The target was a putative quinol monooxygenase from Exiguobacterium: MKMYALIGKLVTRSGNRDKLVSILSEAAKEVGGIAGCEAYRVHVSLDEPDTVFVYEVWKSEETHQASLTIPEVKAYIDQARPILENVERIATLELRS

The starting design was an antibody Fv: VH: QVQLVQSGAEVKKPGSSVKVSCKASGGSFGILSTSWVRQAPGQGLEWMGWIDEIWGKTNYAQKFQGRVIITADESSNTAYMELNSLKSEDTAVYYCAKKVVIPVMDDDGEKLVLVPIWGQGTMVTVSS VL: DIVLTQTPLSLPVSLGDQASISCRSSQSVLDSSGNELLHWYLQKPGQSPKLLIYKVSNRFSGVPDRFSGSGSGTDFTLKISRVEAEDLGVYFCSQDDEDNIMTFGAGTKLELK

Predicted complex (target, then binder):
Amino acid sequence: MKMYALIGKLVTRSGNRDKLVSILSEAAKEVGGIAGCEAYRVHVSLDEPDTVFVYEVWKSEETHQASLTIPEVKAYIDQARPILENVERIATLELRS
Amino acid sequence: QVQLVQSGAEVKKPGSSVKVSCKASGGSFGILSTSWVRQAPGQGLEWMGWIDEIWGKTNYAQKFQGRVIITADESSNTAYMELNSLKSEDTAVYYCAKKVVIPVMDDDGEKLVLVPIWGQGTMVTVSS
Amino acid sequence: DIVLTQTPLSLPVSLGDQASISCRSSQSVLDSSGNELLHWYLQKPGQSPKLLIYKVSNRFSGVPDRFSGSGSGTDFTLKISRVEAEDLGVYFCSQDDEDNIMTFGAGTKLELK
Repeated sequence: MKMYALIGKLVTRSGNRDKLVSILSEAAKEVGGIAGCEAYRVHVSLDEPDTVFVYEVWKSEETHQASLTIPEVKAYIDQARPILENVERIATLELRS
Repeated sequence: QVQLVQSGAEVKKPGSSVKVSCKASGGSFGILSTSWVRQAPGQGLEWMGWIDEIWGKTNYAQKFQGRVIITADESSNTAYMELNSLKSEDTAVYYCAKKVVIPVMDDDGEKLVLVPIWGQGTMVTVSS
Repeated sequence: DIVLTQTPLSLPVSLGDQASISCRSSQSVLDSSGNELLHWYLQKPGQSPKLLIYKVSNRFSGVPDRFSGSGSGTDFTLKISRVEAEDLGVYFCSQDDEDNIMTFGAGTKLELK
């Protein structure tokens, strides 16, 4: 079974990095309990001061996409959106180990 | 079941604008995105653009870039498509299609699928 | 940019016939997760397109089992094992890419002889 992995890049409005980390760290607790989520890890960029990376592993792309519509997850997205300048999926990966 | 209801037919003059709405209702559902697709009389389906309803990003077909504006109102589950500088060639039925998460049953039990659901279409006629 | 080519563009049948419609993609429809996002719709006059088959071969809810989809890579087929009057209309194949751009075939009109 191929696991679906991705790396998201989130750029905050200036000075909001730690606030975003707090939101995503709480989301990671909720997301880690969702059926089909195998990993959800939050990273700060050492090179770009307002940038956060999230590494996620899911059973399938559909499971990841469905998670974005779960009310608890949407609540965290709603908290994050006002402090974000950009969000993009910078890599889509197949887990091999 | 999820239903998409679009605003009613419109008759417009060349050079004017039209704004079509697409409201989702019924049952429990998650919406990831809305696409707008049009069909001129006797023609095939033409994708116009899309909005990511999670993050709010838009993407427009190059043919419509600069003339189309797609927006969404999360609180009402309604997306909008505005087309400016109308020409007679813009006469078409305009459809919204929303990608929604739906549970389905198969031999292994319930699973989630991501499928497009279409509105009923909005006829826009552009005539002088 | 993906181009979807449907053949035939018109398919005259008698009720009870088997029908077969082809959709050929100009390039692979695989996304980065290995999904083939190739779908089939039926559009009857005055109606919106109705989803029949999603992801090559999965029948959508309420679609009769006389409809089946198959194929891989660039070549895809919709079959109707026994055409009924309610099956008449225009069939489209479609593809969603990773940027959520939708591409449609030109359509195949299934009509009575």

The site was largely helical. Target E61 and E62 formed an acidic patch beside Q65, A66 and T69, while L68, I77, L84 and V87 offered hydrophobic surface near R81. The heavy chain covered the hydrophobic part, and the light chain met the acidic patch. Numbering is sequential along each chain. Residues marked heavy or light belong to the antibody, and all others to the target.

Every structure and every change in binding described here was computed, not measured. Each step was compared with the working design, the best so far, and its swaps were kept only if they improved on it.

## Step 1: heavy 30 and light 55

The swaps were heavy G30->Y / light K55->Y. The glycine, in CDR-H1, grazed T69, and the lysine, in CDR-L2, formed a salt bridge with E62. The pair underperformed badly in silico, and no reliable pose emerged. Losing the charge pair or crowding the glycine's position could each have been responsible.

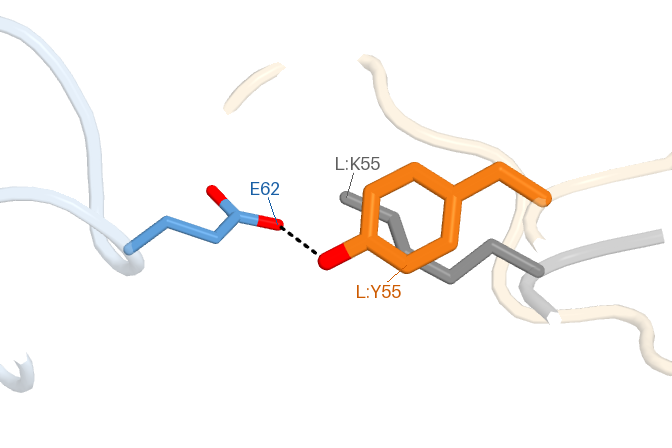
Light K55->Y near E62, with the old side chain gray, the new one orange and target residues blue. Dashes in these pictures mark polar contacts in a single prediction; the text follows the consensus of the predictions, so the two can differ.

## Step 2: heavy 30 and 101

In heavy G30->R / heavy V101->I, the glycine lay at the edge of T69 and the CDR-H3 valine rested on A66. The variant was inferior by the score. The arginine packed on T69 and the isoleucine kept A66, but heavy L114 lost Q65. Added bulk may have shifted the loops along the helix.

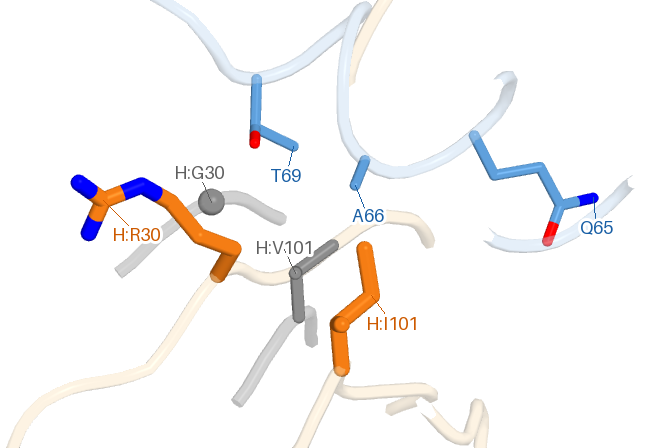
Heavy V101->I / heavy G30->R with Q65, A66 and T69.

## Step 3: heavy 32 and 55

Heavy L32->P / heavy W55->L replaced a CDR-H1 leucine lying against Q65 and T69 and a CDR-H2 tryptophan covering I77, L84 and V87. This was expected to hurt greatly, and the complex could not be modelled with confidence. Leucine offers less surface than tryptophan and proline constrains the backbone, so either was a plausible cause.

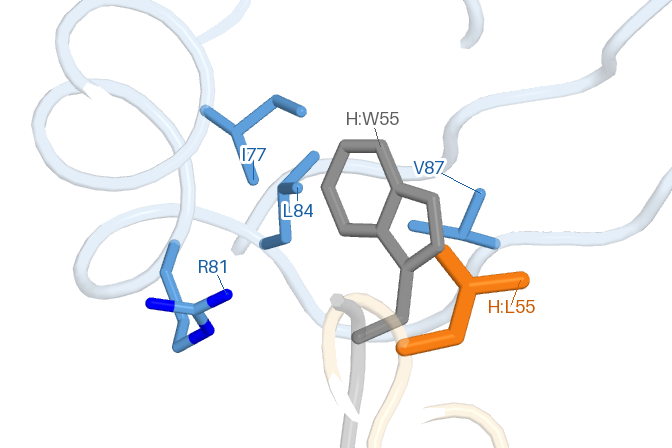
Heavy W55->L with I77, R81, L84 and V87.

## Step 4: heavy 32 and light 33

Next came heavy L32->R / light S33->H. The leucine packed on Q65 and T69, while the CDR-L1 serine only brushed Y4, E61 and T92. By the score, the result was far inferior. With no dependable pose, the effect of the new charge could not be separated from that of the bulkier ring.

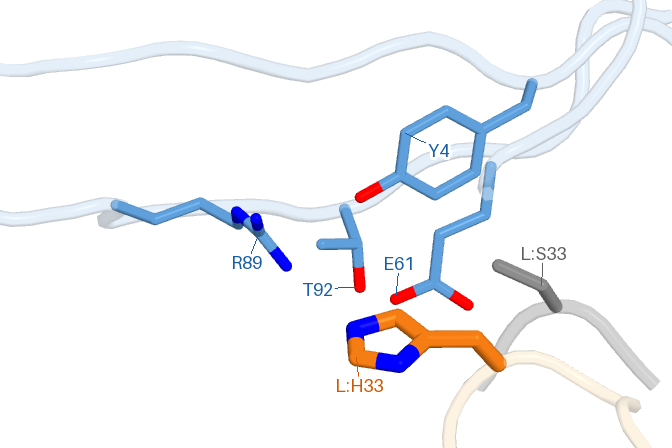
Light S33->H with Y4, E61, R89 and T92.

## Step 5: heavy 30 and 114

Heavy G30->A / heavy L114->Y enlarged the glycine near T69 and the CDR-H3 leucine resting on Q65. The variant underperformed severely in silico and yielded no trustworthy pose. Room beside this helix may have been too limited for one or both side chains.

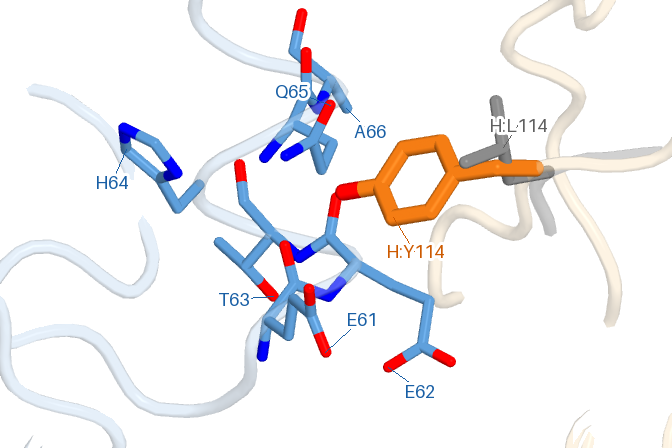
Heavy L114->Y laid onto the earlier design's pose, beside the target stretch from E61 to A66.

## Step 6: heavy 56 and 113

Heavy G56->L / heavy V113->I altered residues in CDR-H2 and CDR-H3 that had no consistent target contact. The pair outperformed the start in silico and became the working design. Heavy L56 now packed on R81, while heavy I113 still made no steady contact. Arginine's long side chain offers a surface for hydrophobic packing, which may explain the gain, though neither swap was tested alone.

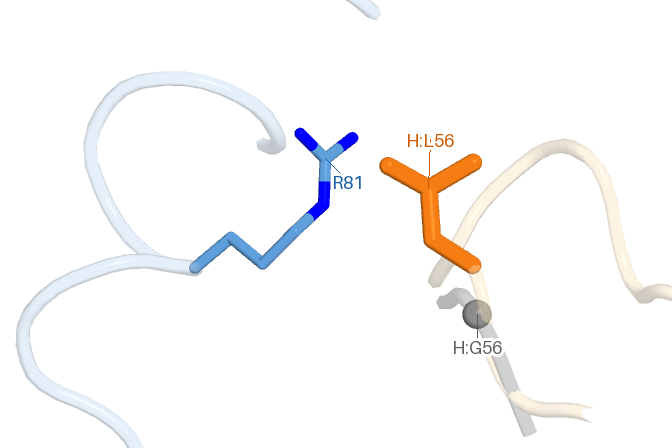
Heavy G56->L beside R81.

## Step 7: heavy 56 and 109

In heavy L56->F / heavy G109->E, the leucine lay on R81 and the CDR-H3 glycine had no regular partner. The swaps were expected to help, and both were carried forward. The phenylalanine stayed on R81, the glutamate found no lasting contact, and heavy E74, in the framework, moved its salt bridge from R81 to K74. An aromatic face can stack against arginine, but the credit remained with the pair.

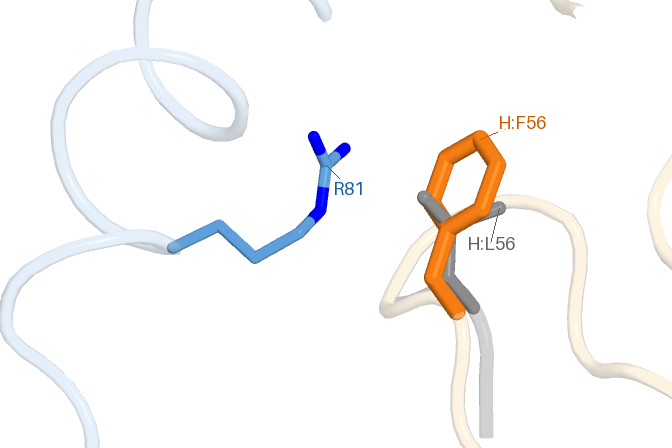
Heavy L56->F beside R81.

## Step 8: heavy 30 and light 55

Heavy G30->L / light K55->M put hydrophobic side chains in place of the glycine skimming T69 and the lysine paired with E62. This was expected to hurt considerably. The leucine hardly reached T69, and the methionine had no steady partner. Heavy I31 met Q65 as heavy L32 left Q65 and T69, and light E98 drew near the like-charged E61. The interface appeared to have slipped, perhaps for want of the salt bridge.

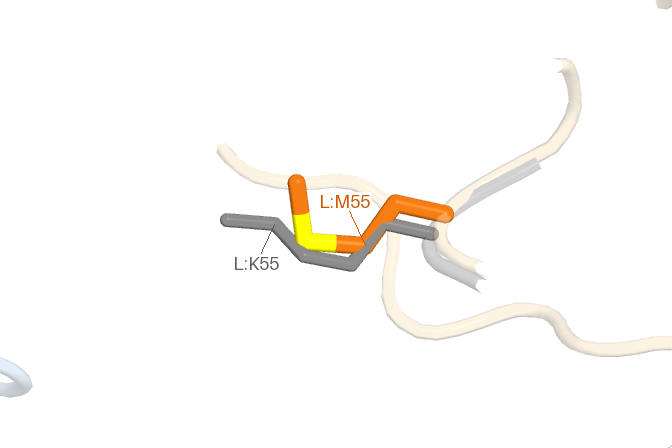
Light K55->M, with the old binder laid onto the new pose and no target residue close enough to draw.

## Step 9: heavy 114

Heavy L114->T changed a leucine that by then packed on both E62 and Q65. The variant was superior by the score and became the working design. Threonine kept the packing on Q65 and added a hydrogen bond to it. Heavy L112 settled on E62, although heavy K57 lost a hydrogen bond to N86. A short side chain bearing a hydroxyl and a methyl probably suited this polar surface better.

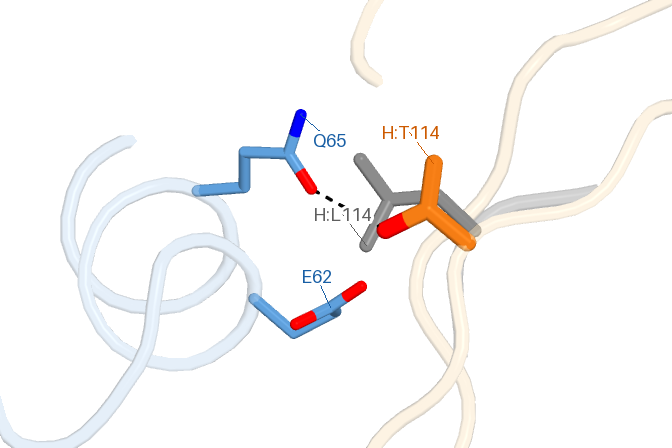
Heavy L114->T with E62 and Q65.

## Step 10: light 55

Light K55->I replaced only the lysine bridged to E62. It underperformed by a wide margin in silico. Isoleucine made no stable contact, light N35 lost its hydrogen bond to E61, and light D31 came close to that like charge. Together with the tyrosine and methionine variants, this suggested that the positive charge anchored the light chain at the acidic patch.

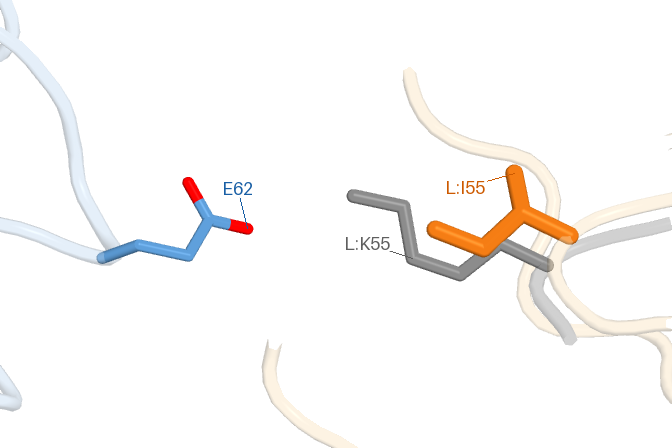
Light K55->I near E62.

## Step 11: heavy 30

Heavy G30->T gave a side chain to the glycine that just reached T69. The swap was expected to hurt. Threonine packed on A66 and T69 and hydrogen-bonded to T69, but heavy V101 left A66 and heavy T114 stopped packing on Q65. The new contacts seemed to come at the expense of CDR-H3.

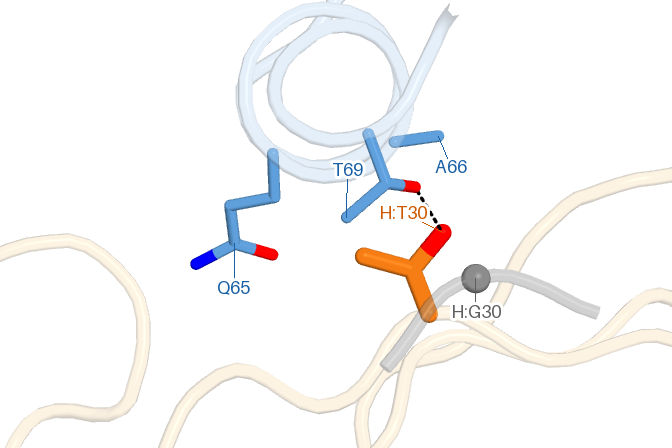
Heavy G30->T with Q65, A66 and T69.

## Step 12: heavy 32 and 113

Heavy L32->V / heavy I113->D changed the leucine on Q65 and an isoleucine that now lightly touched E62. The pair was markedly inferior by the score. Valine still reached Q65, but the aspartate sat near E62, heavy L112 lost its packing there, and light D31 approached E61. Repulsion between acids may have contributed, though the shorter valine could not be ruled out.

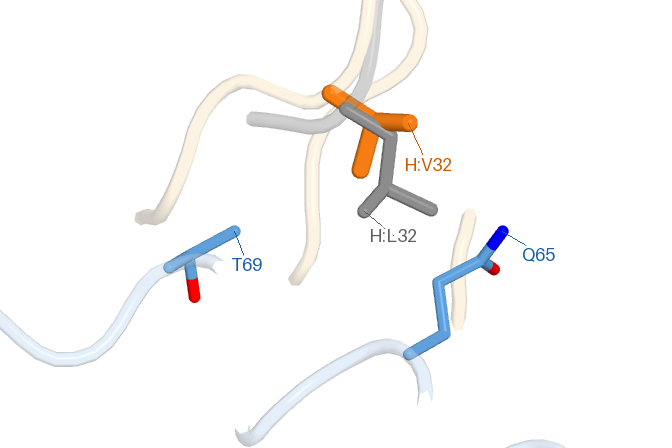
Heavy L32->V with Q65 and T69.

## Step 13: heavy 32

Heavy L32->K placed a positive charge where leucine packed on Q65. In silico, it underperformed heavily. Lysine kept Q65 and formed a salt bridge with E61, but also lay near the positive R89. Heavy V101 and heavy T114 lost their packing, and light S32 lost its backbone hydrogen bond to T92. The salt bridge apparently could not repay that disruption.

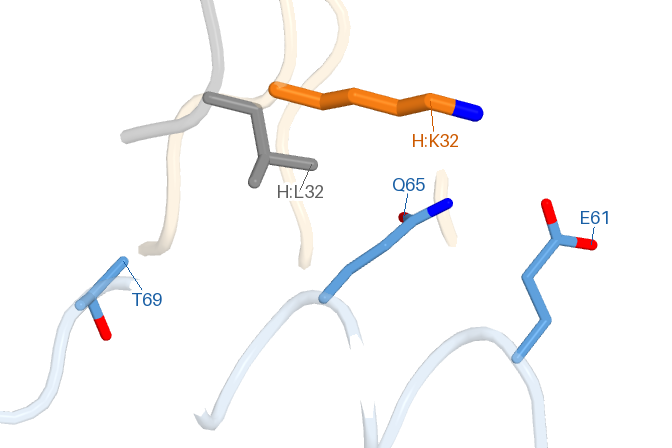
Heavy L32->K with E61, Q65 and T69.

## Step 14: heavy 112

Heavy L112->Y enlarged the CDR-H3 leucine lying against E62. The variant was about level by the score and was not kept. Tyrosine packed on A66 as well as E62, while light S33 lost a hydrogen bond to E61. The gain and the loss may have cancelled.

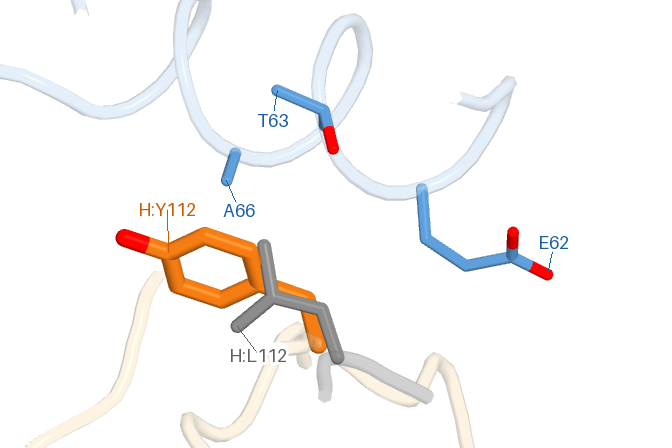
Heavy L112->Y with E62, T63 and A66.

## Step 15: heavy 30 and 113

Heavy G30->P / heavy I113->T replaced residues in marginal contact with T69 and E62, respectively. A large loss was expected. Proline packed on A66 and T69, and threonine remained at the fringe of E62. Heavy K57 regained N86, but heavy V101 lost A66 and heavy T114 lost its hold on Q65. This resembled the displacement in step 11, although either swap could have contributed.

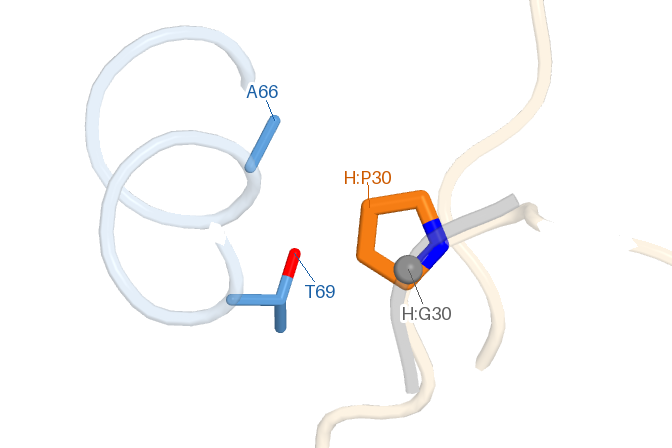
Heavy G30->P with A66 and T69.

## Step 16: heavy 113

Heavy I113->K put a lysine where isoleucine grazed E62. The result was far inferior by the score. No salt bridge formed, and the neighbours rearranged: heavy L112 moved from E62 to A66, heavy V101 reached T69, and heavy T114 traded packing on Q65 for a backbone hydrogen bond to E62. Since acidic, neutral polar and basic replacements all appeared in losing variants, the isoleucine may have supported the loop's shape.

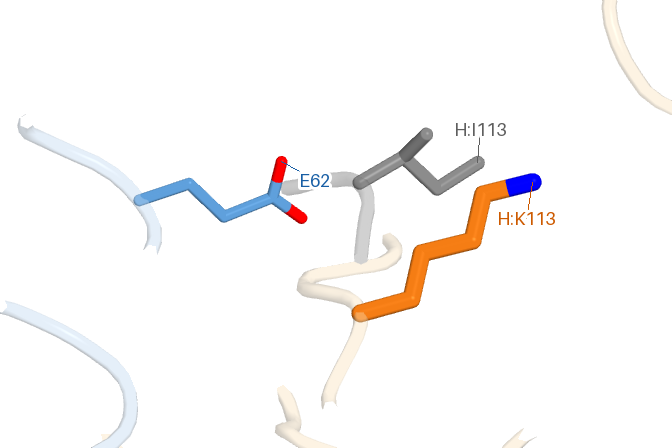
Heavy I113->K near E62, with the old binder laid onto the new pose.

## Step 17: heavy 30 and 114

Heavy G30->N / heavy T114->S changed the glycine beside T69 and the threonine that packed on and hydrogen-bonded to Q65. The pair underperformed in silico. Asparagine packed on T69 and hydrogen-bonded to it, but heavy V101 again lost A66. Serine kept the bond to Q65 without the packing, so either crowding or the missing methyl could have mattered.

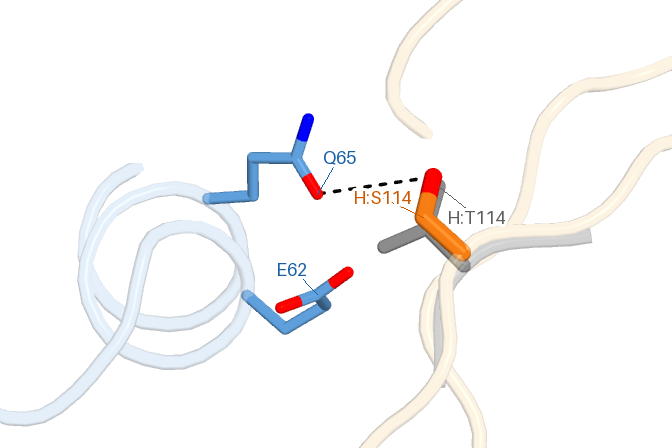
Heavy T114->S with E62 and Q65.

## Step 18: heavy 114 and light 36

Heavy T114->S / light E36->D shortened the threonine on Q65 and a CDR-L1 glutamate with no steady target contact. These swaps were expected to hurt. Serine only skimmed E62 and Q65, and the aspartate made no lasting contact. Light S32 lost its hydrogen bond to T92, and light S33 and light N35 lost theirs to E61. Both loops seemed to loosen, and neither swap could be singled out.

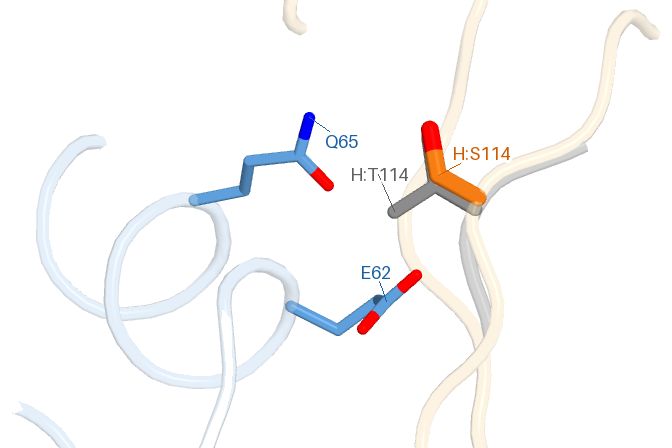
Heavy T114->S in this variant, with E62 and Q65.

## The final design

The best design came from step 9: VH: QVQLVQSGAEVKKPGSSVKVSCKASGGSFGILSTSWVRQAPGQGLEWMGWIDEIWFKTNYAQKFQGRVIITADESSNTAYMELNSLKSEDTAVYYCAKKVVIPVMDDDEEKLITVPIWGQGTMVTVSS VL: DIVLTQTPLSLPVSLGDQASISCRSSQSVLDSSGNELLHWYLQKPGQSPKLLIYKVSNRFSGVPDRFSGSGSGTDFTLKISRVEAEDLGVYFCSQDDEDNIMTFGAGTKLELK

It carried heavy G56->F / heavy G109->E / heavy V113->I / heavy L114->T. It far outperformed the start in silico, with a confidently modelled interface.

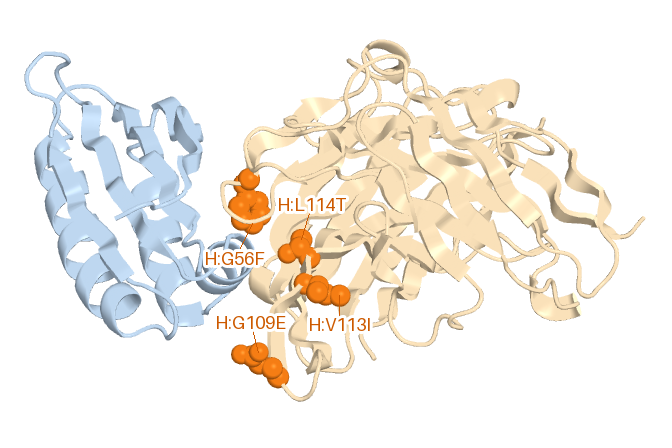
The final complex, with the target pale blue, the binder pale orange and side chains that differ from the start as orange spheres.

The predictions favored a hydrophobic CDR-H2, with heavy I54 on L68 and I77, heavy W55 on I77, L84 and V87, and heavy F56 against R81. Beside them, heavy K57 hydrogen-bonded to the backbone of V87. At the acidic patch, they favored a positive light K55 for E62, with light S33 and light N35 hydrogen-bonding to E61. Light S32 bonded to T92 and light E98 paired with R89, though many of these residues were never varied alone.

Along the helix, the preferred arrangement was heavy L32 and the compact, polar heavy T114 on Q65, heavy V101 on A66, and leucine or tyrosine at heavy 112 on E62, with a hydrophobic heavy I113 between them. The predictions argued against any side chain tried at heavy 30, charge at heavy 32 or 113, and uncharged replacements for light K55. New contacts were generally not favored when they displaced the existing packing on Q65 and A66.